# Changes to a minibinder against the amidase AmpD

The target was the bacterial 1,6-anhydro-N-acetylmuramyl-L-alanine amidase AmpD.

Target sequence: MEIENHIIKNIKFVNSPNFNERPENTKICLIVIHSISLPPNVYGNNYVEDFFMNKLITSDHDYFQEIQDMRVSSHLYIKRTGETIQFVPLNMRAWHAGESSFKGIKDCNNYSIGIELEGTDCDIYSNEQYESLIKISRLIIKNYPETNKESIVGHSDISPGRKTDPGNKFEWRRYLDAL

Starting binder sequence: MKIDKKKIIKFFEKLSKEEFEKEFEKYLEAYREAAKKGNGKELAILLHKLGRRHEKRFGKSEEMEQKAQGVV

Predicted starting complex, target first:
């Protein structure tokens, strides 16, 4: 597995429109772990892809009416099966963090890679998800040397009080110790 | 927290671009205060709706998109 032109080879790439350029001369130095499921607590569909593509069909579920106006994306999305989709080139600014701070530096979208795990704050993540996340994170660290296992955090860490993902069921030691 | 989103959106429909953006900022600040208390969901929904309305009336704006991103 390798990166070519900031796109990971041999995984699906779906080019989300929800991105822009990072500020000039910005070093990528942070990985942010999120969780998402659409509808909430439902797995094994394509609604997250639709959401990041601004193609979510809102008549399919009442919850989609609440989020239909959001313009969001992550760089990477890891389904319960471990299947991984990339939506944004890693050098581009995905729209995943919202109002955020890491070590006093605001707007984490500017300098981070966002990884969404299909899941919920209150549910365990699959073995396949950890396997894919570990492989992807090793690849990112190799290709973006300002990242390392000490600069991988949850959305809750950069937006405390506002966000809770990936939740207390995410096994941080299992993940970080394998890097 | 419950808010009358339809009434607020109707109010914004009457505003000029400058007035819209000034009022948007007031609601964004209200979101920040509510979010500190875990109570920001309804304002987040409203702000994203207003972001789409701004784009429809006045065109794409990087500044407005970045402000709406604050409530992701």
């Amino acid at each position: 597995m390798e990166i070519e032109n900031h796109i990971i080879k041999n995984i699906k790439f779906v080019n989300s429109p929800n991105f822009n350029e990072r500020p000039e001369n910005t070093k990528i130095c942070l990985i942010v772990i999120h969780s998402i499921s659409l509808p909430p607590n439902v797995y094994g569909n394509n609604y997250v892809e639709d959401f990041f593509m601004n193609k979510l069909i809102t008549s399919d579920h009442d919850y989609f009416q609440e989020i239909q106006d959001m313009r969001v994306s992550s760089h990477l999305y890891i389904k319960r099966t471990g299947e991984t989709i990339q939506f944004v080139p890693l050098n581009m600014r995905a729209w995943h963090a919202g109002e955020s701070s890491f070590k006093g530096i605001k707007d984490c979208n500017n300098y981070s890679i966002g990884i969404e795990l299909e899941g919920t704050d209150c549910d365990i993540y699959s073995n396949e998800q950890y396997e894919s996340l570990i492989k992807i994170s090793r690849l990112i660290i190799k290709n973006y040397p300002e990242t390392n296992k000490e600069s991988i955090v949850g959305h809750s860490d950069i937006s405390p009080g506002r966000k809770t993902d990936p939740g207390n069921k995410f096994e941080w030691r299992r993940y970080l110790d394998a890097l | 927290m419950k808010i009358d989103k339809k009434k607020i959106i109707k109010f914004f429909e009457k505003l000029s671009k400058e007035e819209f953006e000034k009022e948007f900022e007031k609601y964004l600040e209200a979101y920040r205060e509510a979010a500190k208390k875990g109570n920001g969901k309804e304002l987040a929904i409203l702000l994203h709706k207003l972001g789409r309305r701004h784009e429809k009336r006045f065109g794409k704006s990087e500044e407005m998109e970045q402000k709406a991103q604050g409530v992701v």

Nothing here was measured experimentally; all structures and binding effects are computational predictions.

## Round 1: R52Q

The predicted outcome of R52Q was a large loss in engagement of the target. In the starting design, the first incumbent, R52 on binder helix 3 lay against the target's D69 and R71. With glutamine, which is shorter and uncharged, the binder could not be placed reliably. The arginine therefore seemed important despite the like charge beside it, and it stayed.

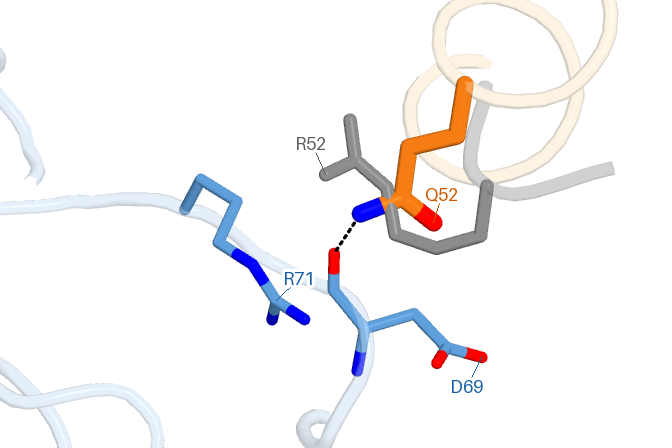
R52Q near target D69 and R71, with the old side chain gray, the new one orange and target residues blue. These views use one predicted model apiece and draw its polar contacts as dashes; a bond that most other predictions lack is treated as absent in the text.

## Round 2: I45Y

With I45Y on the binder, predicted binding was about level with the incumbent. I45, on helix 3, rested against target E66. Tyrosine kept that contact, reached target I67 and hydrogen-bonded to target Y63. Meanwhile, binder K5 replaced K41 as E66's salt-bridge partner, and binder E42 came near that like charge. Gains and costs may have cancelled, and isoleucine remained.

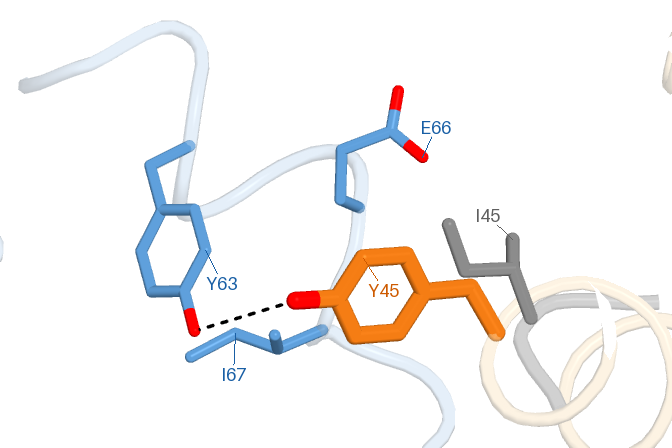
I45Y with target Y63, E66 and I67.

## Round 3: V72A

The binder was modified through V72A, and its predicted affinity held steady. This C-terminal residue touched the target's own V72 and made a backbone hydrogen bond to target R162. Alanine gave up the hydrophobic contact but kept the bond, suggesting that the backbone mattered more than the side chain here. The change was not adopted.

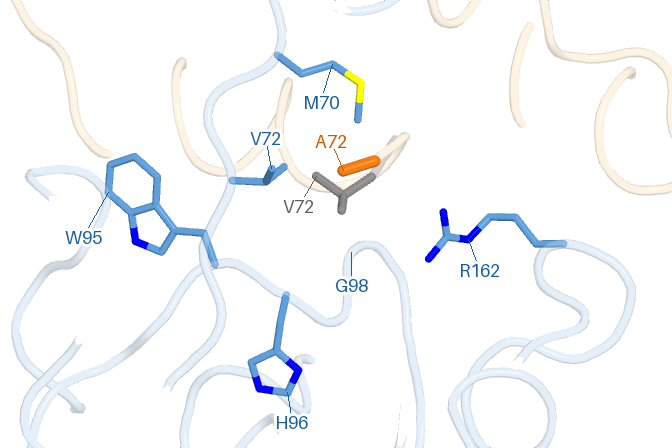
Binder V72A among target M70, V72, W95, H96, G98 and R162.

## Round 4: Q69W

Q69W made no appreciable difference to predicted engagement. Q69, on binder helix 4, hydrogen-bonded to target R93 and leaned on target W95. Tryptophan bonded instead to the target's D69 backbone and lay against its M70, R71 and W95. However, the binder shifted, losing the contacts of K41 and I45 with target E66 and of Y31 with target R162. The larger ring apparently gained surface at the expense of contacts elsewhere, and glutamine was retained.

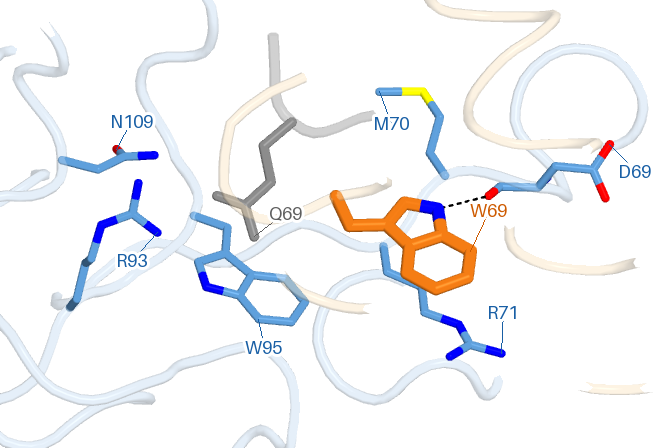
Q69W with target D69, M70, R71, R93, W95 and N109.

## Round 5: K49H

K49H brought predicted binding down relative to the incumbent. K49, on binder helix 3, ran alongside target D69 and formed a salt bridge with it. Histidine offered only a hydrogen bond. Being shorter and mostly neutral, it was probably a poorer partner for the carboxylate, so lysine stayed.

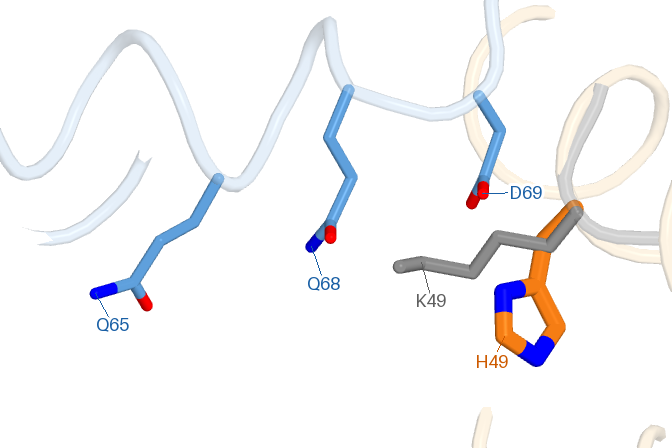
K49H near target Q65, Q68 and D69.

## Round 6: G70K

When the binder took on G70K, its predicted affinity rose. G70, on helix 4, met target E99 through a hydrogen bond between their backbones. Lysine preserved that bond, laid its side chain against E99 and formed a salt bridge with target D107. A long, positive side chain plausibly suited this acidic patch, and lysine also favors a helix more than glycine does. This design became the incumbent.

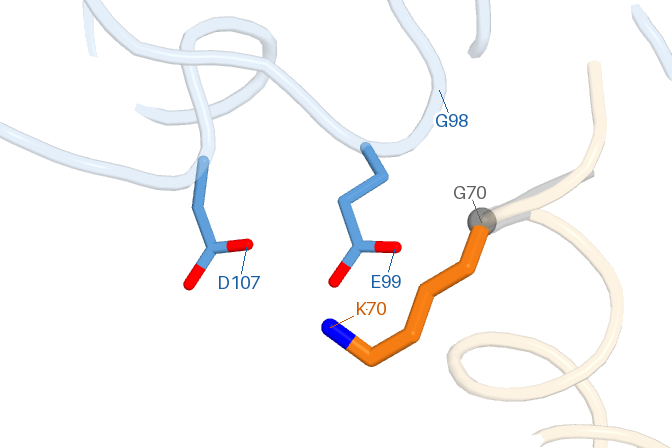
G70K with target G98, E99 and D107.

## Round 7: R52K

For R52K, the computed outcome was a large loss. Binder R52 had touched both D69 and R71 of the target. Lysine made a salt bridge with D69 but left R71, which paired with binder E65 as that residue lost contact with target W95. Since neither glutamine nor lysine could substitute, arginine's flat guanidinium group, which can stack against another arginine, may have mattered more than charge alone. R52 was kept.

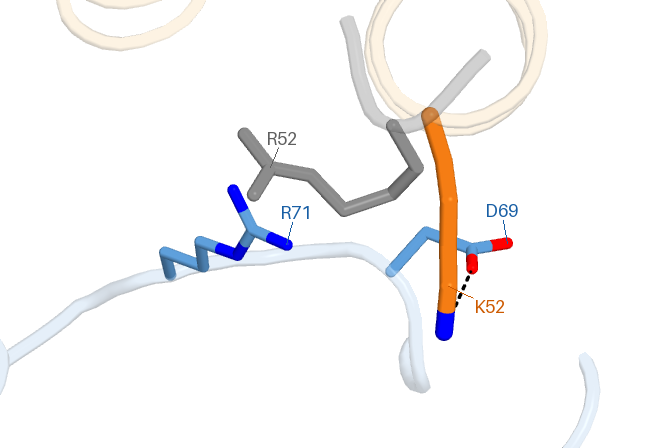
R52K beside target D69 and R71.

## Round 8: I45M

With I45M, predicted binding fell below the incumbent's. Methionine rested on target E66 just as the binder's isoleucine had, so the contacts did not explain the drop. Given that tyrosine was tolerated, a flexible chain may have fitted less well than a more rigid group. The change was dropped.

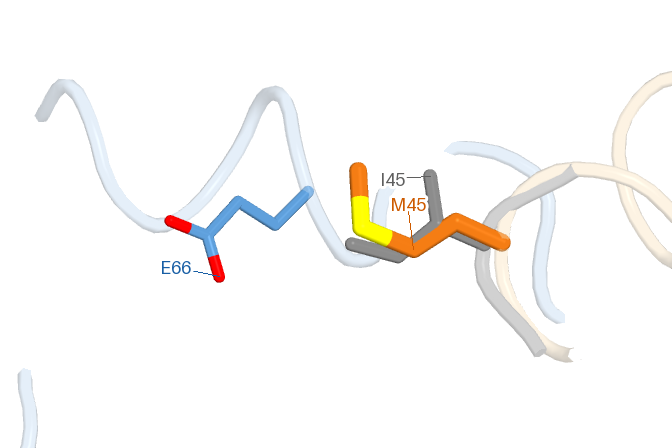
I45M next to target E66.

## Round 9: E65P

The binder was altered through E65P, and its predicted affinity fell sharply. E65, on helix 4, had lain against target W95; the proline variant yielded no trustworthy arrangement of the complex. Proline lacks the backbone NH needed for helical hydrogen bonding, so it may have distorted the helix as well as removing that contact. The incumbent stood.

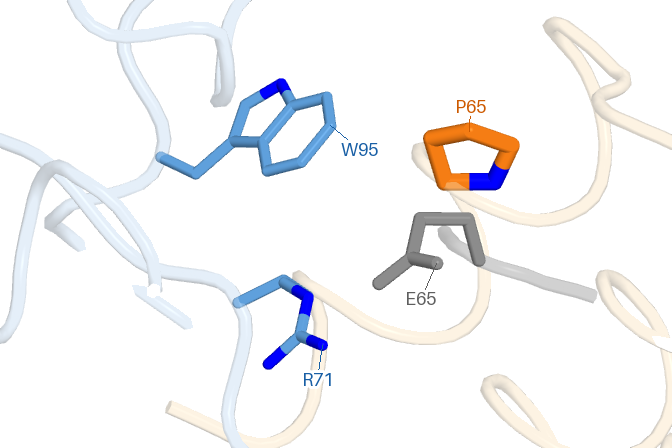
E65P with target R71 and W95.

## Round 10: H48K

The modelled result of H48K was a large loss of engagement. H48, on binder helix 3, sat against target D69 and M70, whereas with lysine the binder's position became uncertain. Although D69 is acidic, a flexible, charged chain seemed a poor replacement for a ring on this partly nonpolar surface. Histidine remained.

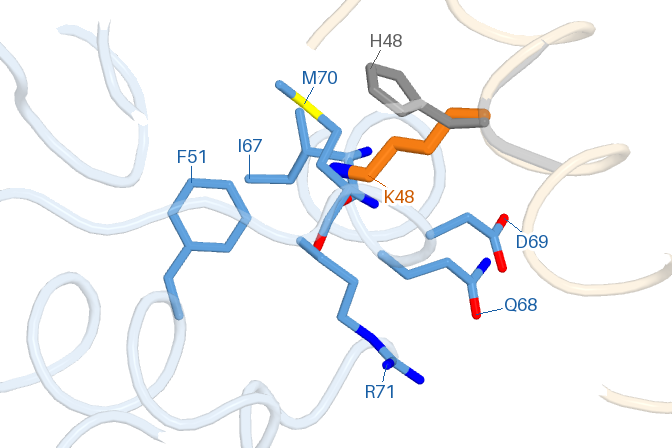
H48K, laid onto the earlier design's pose, with target F51, I67, Q68, D69, M70 and R71.

## Round 11: G51A

G51A on the binder moved predicted binding up. Neither residue at this helix 3 position made consistent contact with the target. Elsewhere, binder Y31 gained a hydrogen bond to target R162, while binder K70 lost its salt bridge to target D107. These shifts did not clearly explain the gain; alanine may instead have steadied the helix carrying H48, K49 and R52. The new incumbent held G70K and G51A.

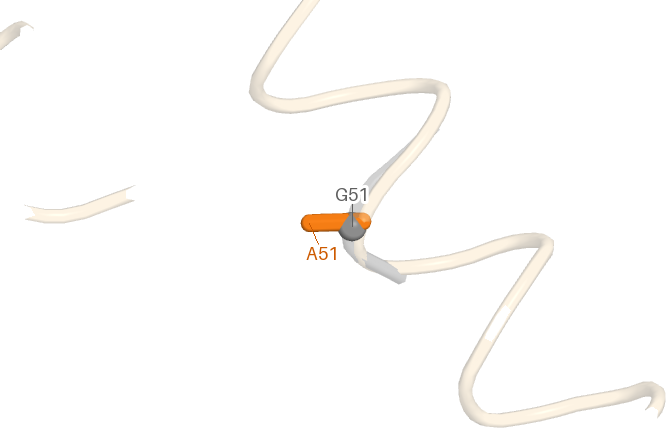
G51A, with no target residue close enough to be drawn.

## Round 12: N39D

After N39D, the binder's predicted affinity was essentially unchanged. This helix 3 position had no lasting contact with the target as either asparagine or aspartate, so the added charge presumably had little to act on. The change was not carried forward.

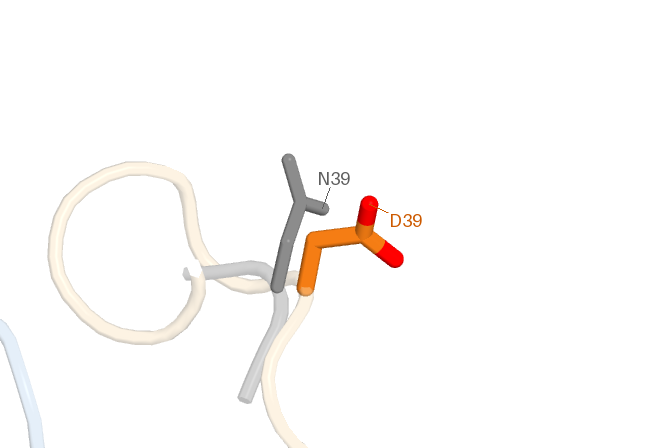
N39D, with no target residue near enough to show.

## Round 13: V71Q

The predicted effect of V71Q on engagement was a large loss. V71, on binder helix 4, only grazed target R162. With glutamine, the position made a backbone hydrogen bond to R162, and binder K70 regained its bridge to target D107. But on binder helix 2, Y31 no longer rested against R162, nor R32 against target E99. The longer, polar side chain may have crowded this corner, and it was discarded.

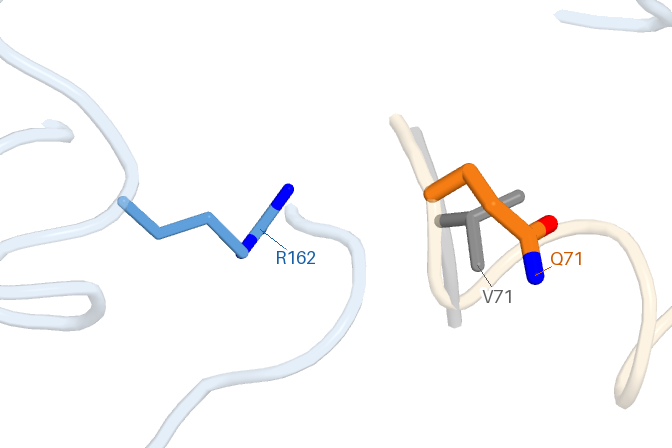
V71Q near target R162.

## Round 14: H48W

H48W left predicted binding about flat against the incumbent. Tryptophan kept histidine's contacts with target D69 and M70 and added target R71, while binder K49 lost its close fit against D69. Together with the lysine result, this suggested that the site suited an aromatic ring, with no net benefit from a larger one. H48 stayed.

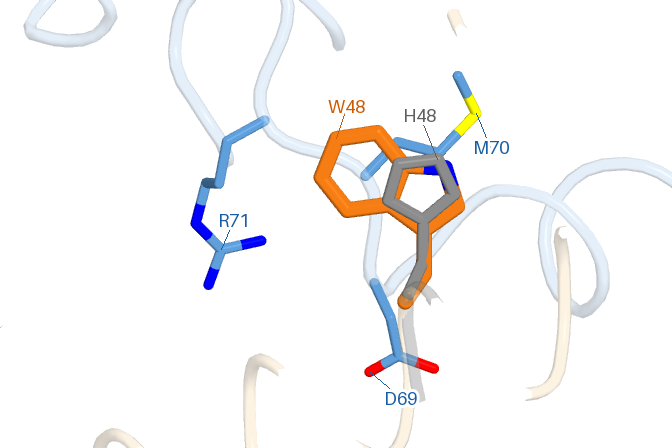
H48W with target D69, M70 and R71.

## Round 15: K41R

With the binder modified through K41R, computed affinity held steady. Both residues formed a salt bridge from helix 3 to target E66, so either long, positive side chain appeared sufficient. The incumbent kept its lysine.

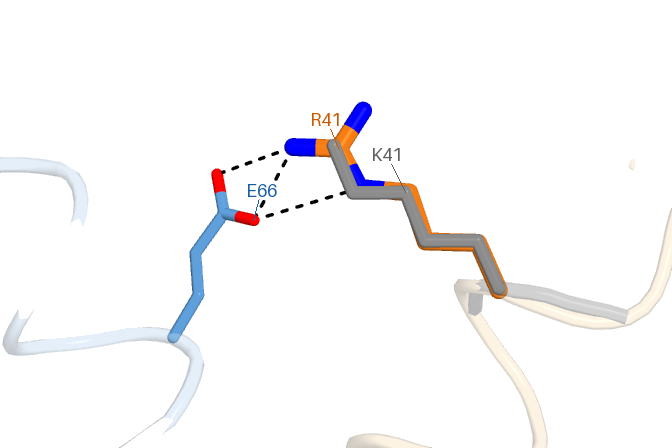
K41R beside target E66.

## Round 16: V71A

The outcome of V71A was a predicted improvement. Like valine, alanine just brushed target R162, and it also lightly touched target M70. Binder K70 now lay against target E99 and bridged to target D107, although binder R32 eased away from E99 and binder V72 from target H96. That bridge had also appeared with glutamine, so it was unlikely to be the whole explanation. A small, helix-favoring residue may have let the end of helix 4 settle better. The change was kept.

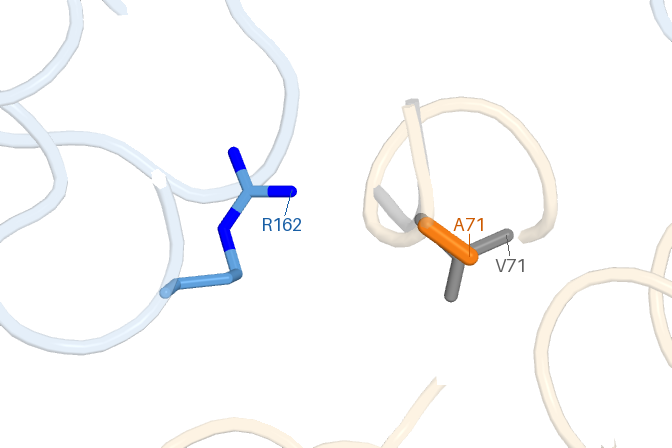
V71A near target R162.

## G70K, G51A and V71A together

The best design carried these three changes. It was predicted to bind far better than the start, with a confidently modelled interface.

Final binder sequence: MKIDKKKIIKFFEKLSKEEFEKEFEKYLEAYREAAKKGNGKELAILLHKLARRHEKRFGKSEEMEQKAQKAV

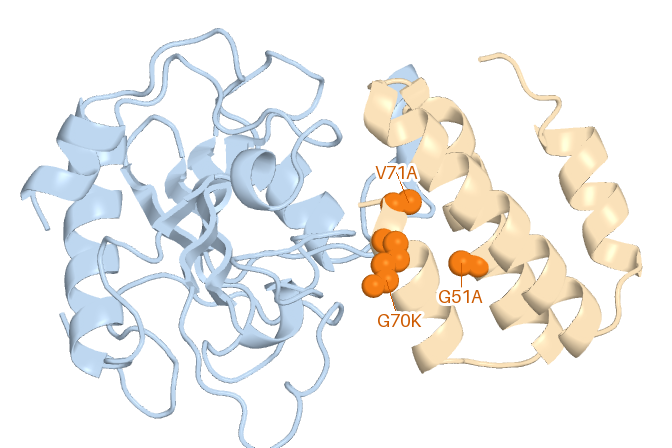
The final complex, with the target pale blue, the binder pale orange and the side chains that differ from the start as orange spheres.

## What this target wants from a binder

Against the target's D69–R71 loop, the predictions favored three residues on binder helix 3: an aromatic ring at 48, lysine over histidine at 49, and arginine specifically at 52. Target E66 was served by lysine or arginine at binder position 41 and by isoleucine or tyrosine at 45.

On binder helix 4, the models favored keeping E65 and Q69 against target W95, with lysine at 70 facing target E99 and D107. Binder residue 72 appeared to contribute mainly its backbone bond to target R162. From binder helix 2, Y31 and A35 met R162 and R32 paired with E99, though these positions were never varied. Alanine was favored at binder positions 51 and 71, despite little or no direct contact.

The predictions argued most strongly against glutamine or lysine at binder position 52, lysine at 48, proline at 65 and glutamine at 71, and also against histidine at 49 and methionine at 45. Larger aromatic rings at 45, 48 and 69 reached more of the target without improving predicted binding, so a new contact had to be weighed against whatever it displaced.